The surface that the binder covered was made largely of loops, with several aromatic side chains and exposed backbone beside a short helical stretch. It belonged to our target, an aminotransferase class I/classII large domain-containing protein from a Candidatus Rokubacteria bacterium.

The target sequence: MAGEFDRRRHAIVDGLNRIPGIRCPMPQGAFYAFPDVAGLFGRRWRGKPLRGSADVTTFLLEAARVAVVPGADFGSDRHLRLSYACGLDSIEEGLRRIGTACDGLGS

The starting minibinder, 76 residues long: MSETEKKVEEIIEKVLKYFRNKGMSDEEILEILDFIESPEGPKGMIIDLLNMGFTLEQIFRAVAYAVKEYLKAKAQ

Backbone model:
Amino acid sequence: MAGEFDRRRHAIVDGLNRIPGIRCPMPQGAFYAFPDVAGLFGRRWRGKPLRGSADVTTFLLEAARVAVVPGADFGSDRHLRLSYACGLDSIEEGLRRIGTACDGLGS
Amino acid sequence: MSETEKKVEEIIEKVLKYFRNKGMSDEEILEILDFIESPEGPKGMIIDLLNMGFTLEQIFRAVAYAVKEYLKAKAQ
């Protein structure tokens, strides 16, 4: 359990940090990661700029089929909450989808 | 008790008080506390958010959100 949890944590953090515009600190004690996505703000999806965490959440759900919690729900409009309490394969697939979706954003 | 542990306890107490004020029974409050302190629960999230410089209000809201999700999932 603890060793597998650590592998999942590193996978999601390292994967998120490889995506331009996303910065994710390493969590120490939860099944959640809190990436800072302010680097995506102003990028365009369907012709509209992403203005905050709610826009990024909608974008990720529709373009990547990844459900996350917007940080605005707890007072931080630049962060998301991502869960990594799933298997490593699911984490890696989610990261692939997020990366692909973000690559498709316009300026 | 360390300053971090005091803040963790303060956040947990505020969350339990919030749900009690929403009408949760003593049994439900104990269940919420058990969830918060479980390995899969949000206690570790409190520590991470403190280290990231989040305010106590932001952390309270994040923990309350996680408890609401837990309660919703349980009610299925």
């Amino acid at each position: 359990m603890a060793g597998e949890f650590d592998r999942r944590r590193h996978a999601i953090v390292d994967g998120l940090n490889r995506i331009p515009g996303i910065r994710c600190p390493m969590p120490q004690g939860a099944f959640y990661a809190f990436p800072d996505v302010a680097g995506l703000f102003g990028r365009r999806w369907r012709g509209k700029p992403l203005r905050g965490s709610a826009d990024v959440t909608t974008f990720l759900l529709e373009a990547a089929r990844v459900a996350v919690v917007p940080g605005a729900d707890f007072g931080s409009d630049r962060h998301l909450r991502l869960s990594y309490a799933c298997g490593l394969d699911s984490i890696e697939e989610g990261l692939r989808r997020i990366g692909t979706a973000c690559d498709g954003l316009g300026s | 008790m360390s300053e971090t542990e005091k803040k963790v306890e303060e956040i947990i107490e505020k969350v339990l008080k919030y749900f009690r004020n929403k009408g949760m029974s003593d049994e439900e409050i104990l269940e919420i506390l058990d969830f918060i302190e479980s390995p899969e629960g949000p206690k570790g999230m409190i520590i991470d958010l403190l280290n990231m410089g989040f305010t106590l209000e932001q952390i309270f809201r994040a923990v309350a959100y996680a408890v609401k999700e837990y309660l919703k999932a349980k009610a299925q």

All structures and changes in binding were computed, with nothing measured at the bench. Each design made swaps in the best binder so far, which I'll call the parent sequence. Residues are the binder's unless I assign them to the target.

## Design 1: G44A, R61Y, E69M

What these swaps produced was weaker predicted binding. G44 had grazed target G29 and A30, R61 had rested on target F74, and E69 had formed a salt bridge with target R81. The variant had no reliable placement, so I can't single out a cause.

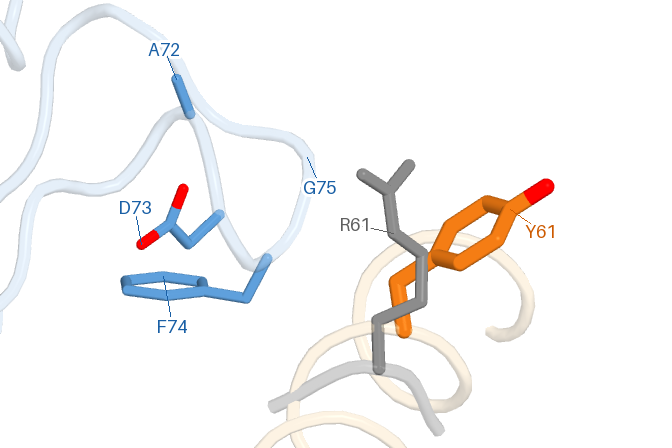
R61Y near target A72, D73, F74 and G75, with the old side chain gray, the new one orange and target residues blue. In every panel, a dashed line is a polar contact in that particular model; the text counts only contacts that most of the models share.

## Design 2: Y65L

Taken on its own, Y65L appeared to favor modelled binding. On helix 4, tyrosine had lain against target V69 and D73, whereas leucine only brushed those two and target R81. Perhaps a smaller, nonpolar side chain fitted more comfortably there. L65 entered the parent sequence.

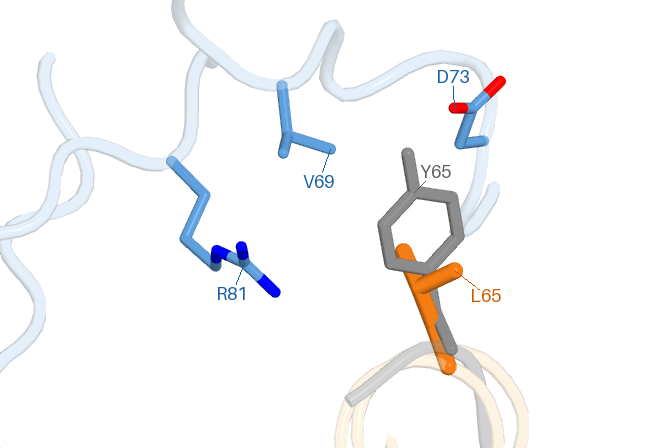
Y65L beside target V69, D73 and R81.

## Design 3: K14R, E31D, L65I

Together, these swaps favored predicted binding, and all were kept. Isoleucine, which branches closer to the backbone, replaced leucine's glancing contacts with packing against target D73 and F74. Positions 14 and 31 had no lasting target contact, so L65I was the likeliest contributor, though it wasn't isolated.

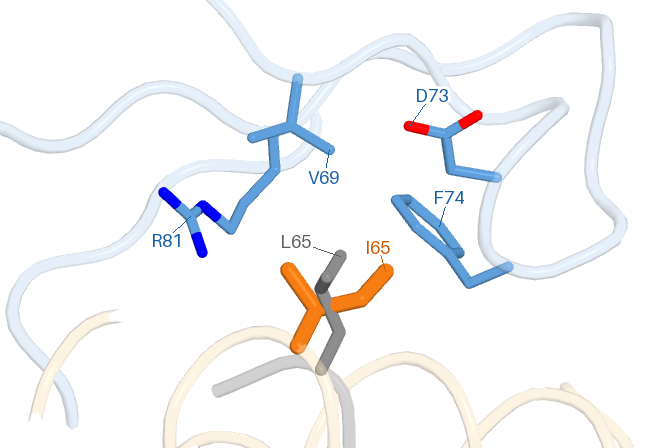
L65I with target V69, D73, F74 and R81.

## Design 4: F54V, R61N

The prediction placed this pair far below the parent sequence. F54, in a loop, had nestled against target F74, S76 and H79, and R61 had also met target F74. No dependable pose emerged, possibly because both shorter side chains left that ring uncovered.

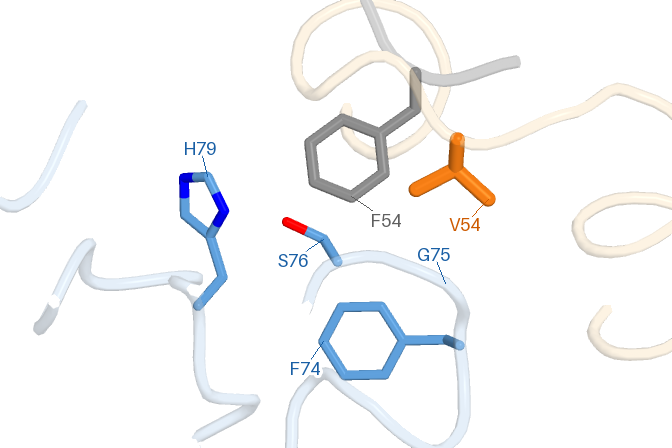
F54V near target F74, G75, S76 and H79.

## Design 5: M45D, Q58M, E69M

As modelled, this variant seemed to bind far less strongly than the parent sequence, and its position was uncertain. M45 had lain on target Y32 and F34, where a charge would probably be costly. The new methionines also couldn't reproduce Q58's hydrogen bond to the backbone of target G75 or E69's salt bridge.

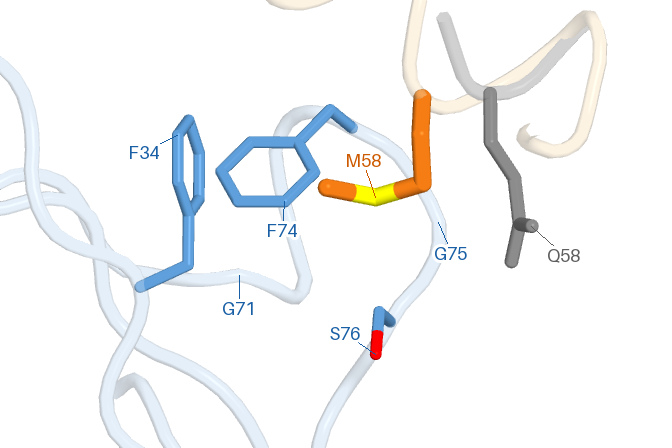
Q58M laid onto the earlier pose, near target F34, G71, F74, G75 and S76.

## Design 6: A62V

Introduced into this binder, A62V was a setback for predicted binding. Alanine had touched target F74; valine reached target F34 too, and D48 regained a hydrogen bond to the backbone of target G29. Those gains didn't explain the loss, though valine's poorer fit to a helix might.

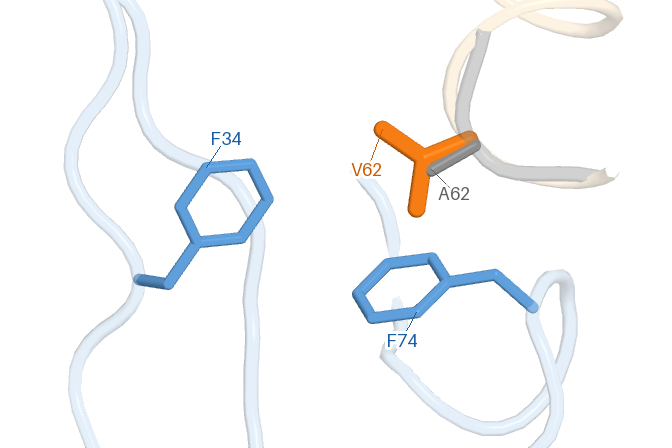
A62V beside target F34 and F74.

## Design 7: D48S, A62Y

This pair produced much weaker computed binding, without a trustworthy pose. D48 had leaned on target P27 and hydrogen-bonded to the backbone of target Q28. Serine may have fallen short of that backbone, while tyrosine at 62 may have crowded target F74.

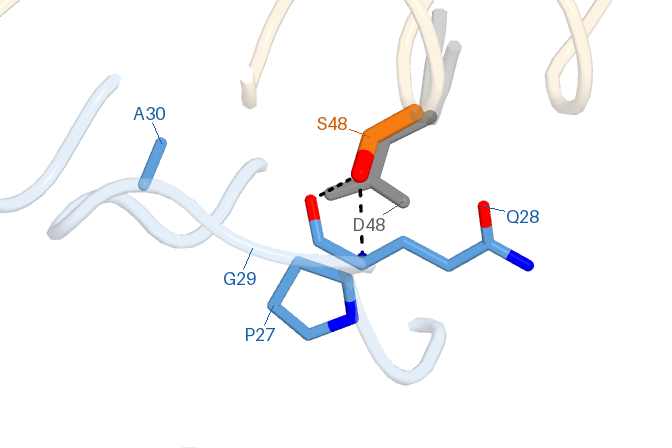
D48S with target P27, Q28, G29 and A30.

## Design 8: E40W, D48S, F54S

Taken together, these swaps appeared to disfavor modelled binding heavily. E40 had rested on target F31, and I can't say where tryptophan went, since the complex was poorly defined. The serines plausibly gave up D48's hydrogen bond and F54's aromatic packing.

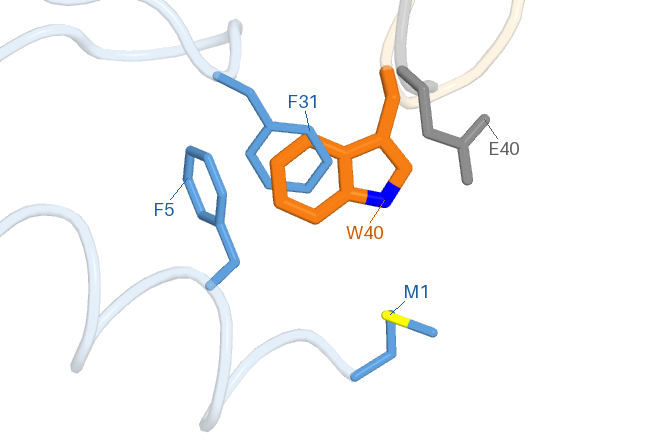
E40W laid onto the earlier pose, near target M1, F5 and F31.

## Design 9: Q58F

Within the binding region, Q58F alone strongly disfavored predicted binding. Glutamine had sat against target G75 and hydrogen-bonded to its backbone; with phenylalanine, the binder found no convincing position. A bulky ring without a hydrogen-bonding group probably suited that exposed backbone poorly.

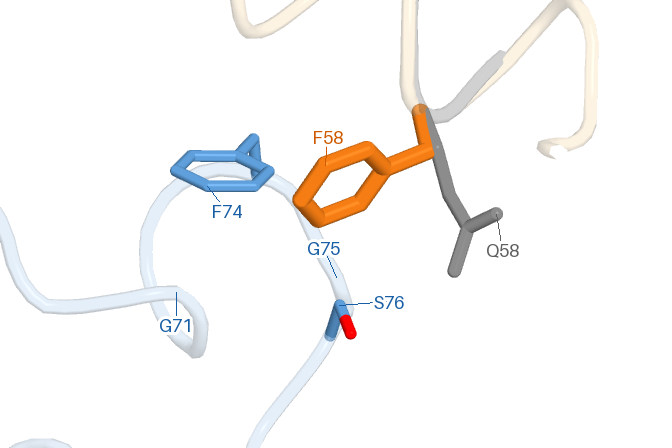
Q58F laid onto the earlier pose, near target G71, F74, G75 and S76.

## Design 10: Q58K, E69P

The computed comparison put this pair far below the parent sequence, with no reliable arrangement. Lysine may not have matched glutamine's fit at target G75. Proline removed the charge that paired with target R81 and may also have distorted helix 4.

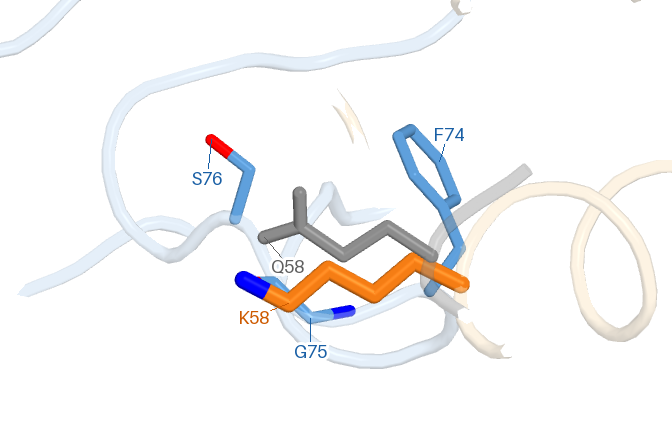
Q58K beside target F74, G75 and S76.

## Design 11: F54N, R61E

This variant was predicted to bind much less strongly than the parent sequence. Both original side chains had covered target F74. Their replacements couldn't be placed with confidence, but a small amide and a carboxylate seemed poor company for that ring.

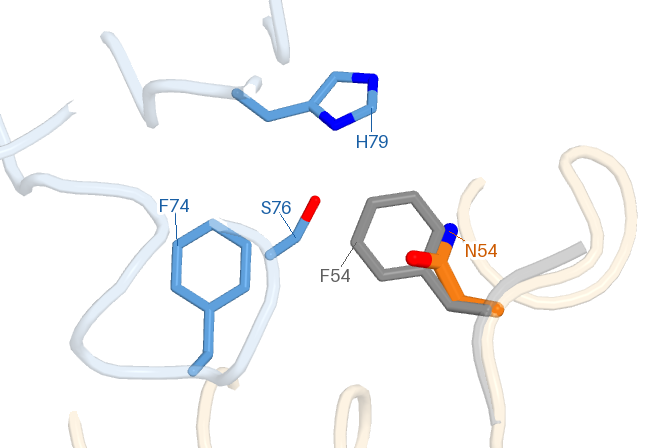
F54N laid onto the earlier pose, near target F74, S76 and H79.

## Design 12: D48E, Q58F, R61T

Introduced together, these swaps were a large setback for modelled binding. The old residues had held target Q28, G75 and F74, respectively, and no clear pose survived. Q58F had been damaging alone, so we learned little about its companions.

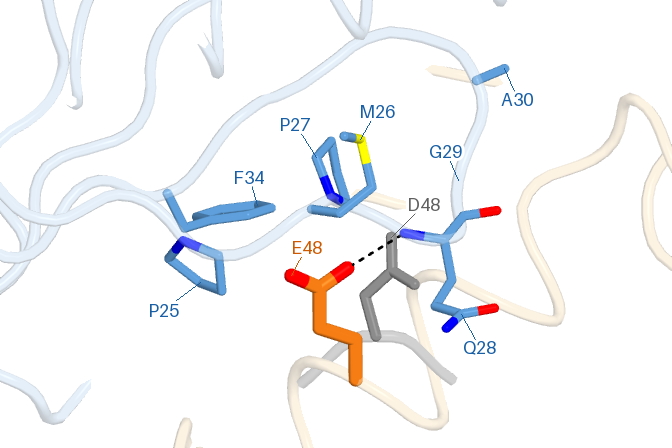
D48E near target P25 through A30 and F34.

## Design 13: F54Y, Q58K

What this pair produced was far weaker predicted binding and an unresolved interface. Tyrosine retained the ring that had met target F74, S76 and H79, but added a hydroxyl. That addition, the loss of glutamine at target G75, or both could have been responsible.

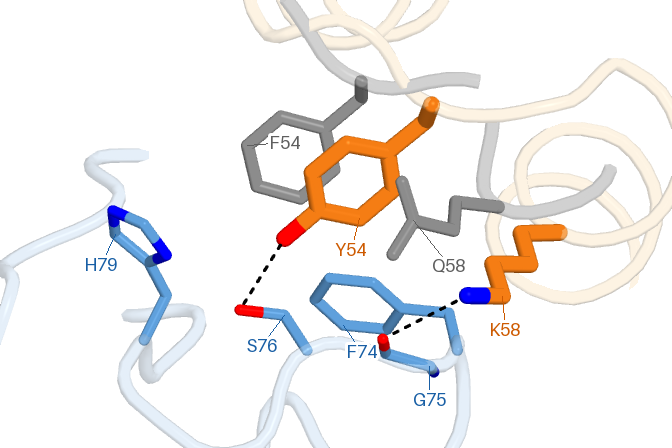
F54Y and Q58K with target F74, G75, S76 and H79.

## Design 14: A62S

On its own, A62S appeared to disfavor computed binding. Serine sat against target F74 just as alanine had, so the contacts offered no explanation. Remembering valine, I'd infer that this spot preferred something both small and nonpolar.

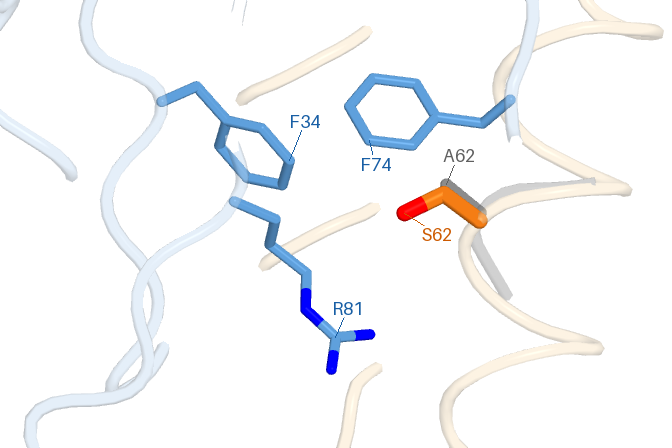
A62S near target F34, F74 and R81.

## Design 15: P42A, K74L

These swaps favored predicted binding, and both joined the parent sequence. Neither position held a steady target contact before or after, leaving the gain unexplained at the interface. An indirect effect through helix 3 or helix 4 was possible.

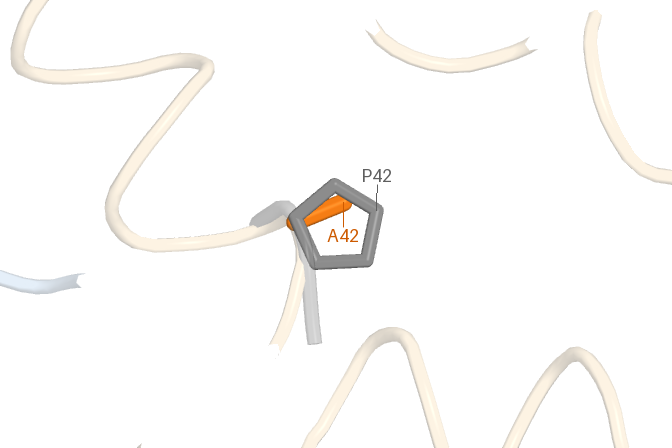
P42A, with no target residue close enough to draw.

## Design 16: G44D, I65K

The prediction placed this pair far below the parent sequence. D44 pressed on target G29, which glycine had only grazed. K65 stayed against target V69 and D73 and formed a salt bridge with the latter, but lost isoleucine's contact with target F74. Burying either charge may have cost more than the new contacts repaid.

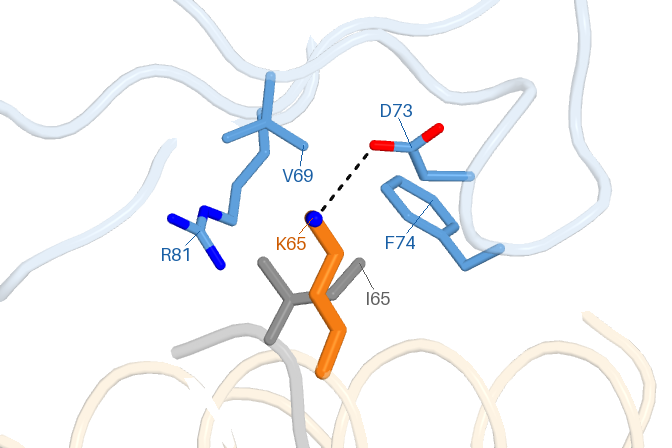
I65K beside target V69, D73, F74 and R81.

## Design 17: D48W, L49M, I65Y

As computed, this variant seemed to bind far less strongly than the parent sequence and lacked a credible pose. Tryptophan replaced the aspartate bonded to target Q28, methionine replaced the leucine on target F34, and tyrosine returned to 65. Added bulk was one plausible cause.

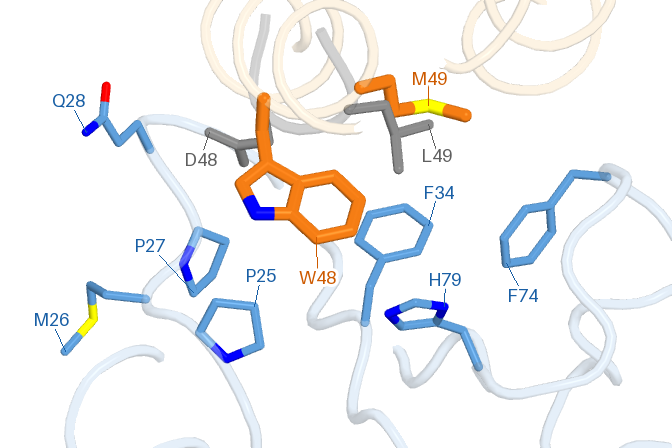
D48W and L49M near target P25 through Q28, F34, F74 and H79.

## Design 18: A62L, I65V, E69D

In this binder, the trio was a major setback for predicted binding, leaving its placement unclear. Leucine may have crowded target F74, while the shorter valine and aspartate may have struggled to reach target V69 and R81, respectively.

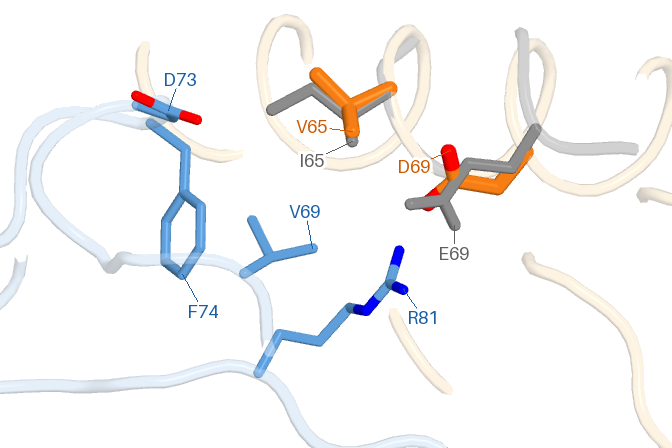
I65V and E69D laid onto the earlier pose, near target V69, D73, F74 and R81.

## Design 19: I12K, G41E

What these swaps produced was tighter predicted binding, and both were kept. Loop residue G41 had skimmed target A30 and Y32; glutamate hydrogen-bonded to that tyrosine. E40 gained a backbone-to-backbone hydrogen bond with target F31, while D48 lost its packing on target Q28. Position 12 made no steady contact, so G41E probably mattered more, though it wasn't tried alone.

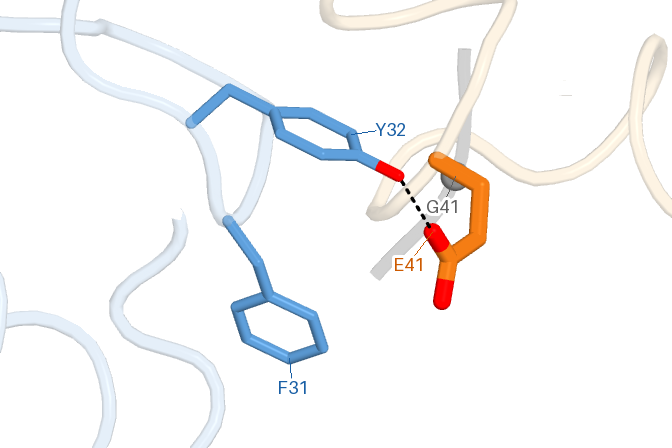
G41E beside target F31 and Y32.

## What the target asked of a binder

Design 19 was the best overall, with a confidently modelled interface and far better predicted binding than the start. It carried I12K, K14R, E31D, G41E, P42A, Y65I and K74L.

Its sequence: MSETEKKVEEIKERVLKYFRNKGMSDEEILDILDFIESPEEAKGMIIDLLNMGFTLEQIFRAVAIAVKEYLKALAQ

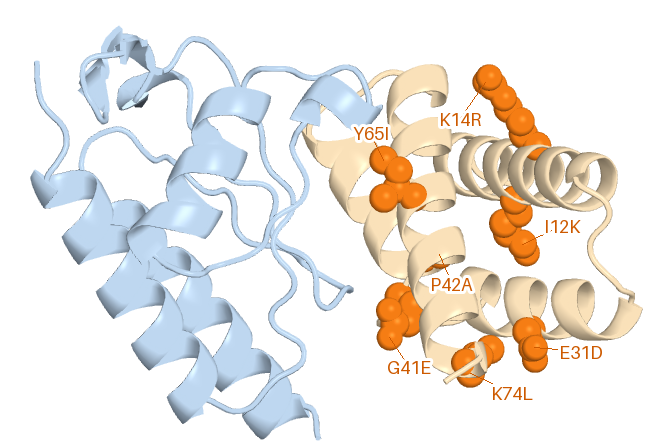
The final complex, with the target pale blue, the binder pale orange and side chains that differ from the start as orange spheres.

So what did the predictions favor? They favored close cover for the target's aromatic rings: M45, L49 and M52 around target F34, and F54, R61, A62 and I65 around target F74. Position 62 did best with little alanine, and 65 with a medium-sized aliphatic side chain.

Around that core, they favored polar partners: E40's backbone with target F31, E41 with target Y32, D48 and Q58 with the target backbone at Q28 and G75, and E69 with target R81.

The clearest things to avoid were phenylalanine at 58 and valine or serine at 62. The predictions also went against shrinking 54 or 61, replacing D48 or E69, and putting charge at 44, 45 or 65, but those swaps came only in combinations, so I'd hold those lessons more loosely.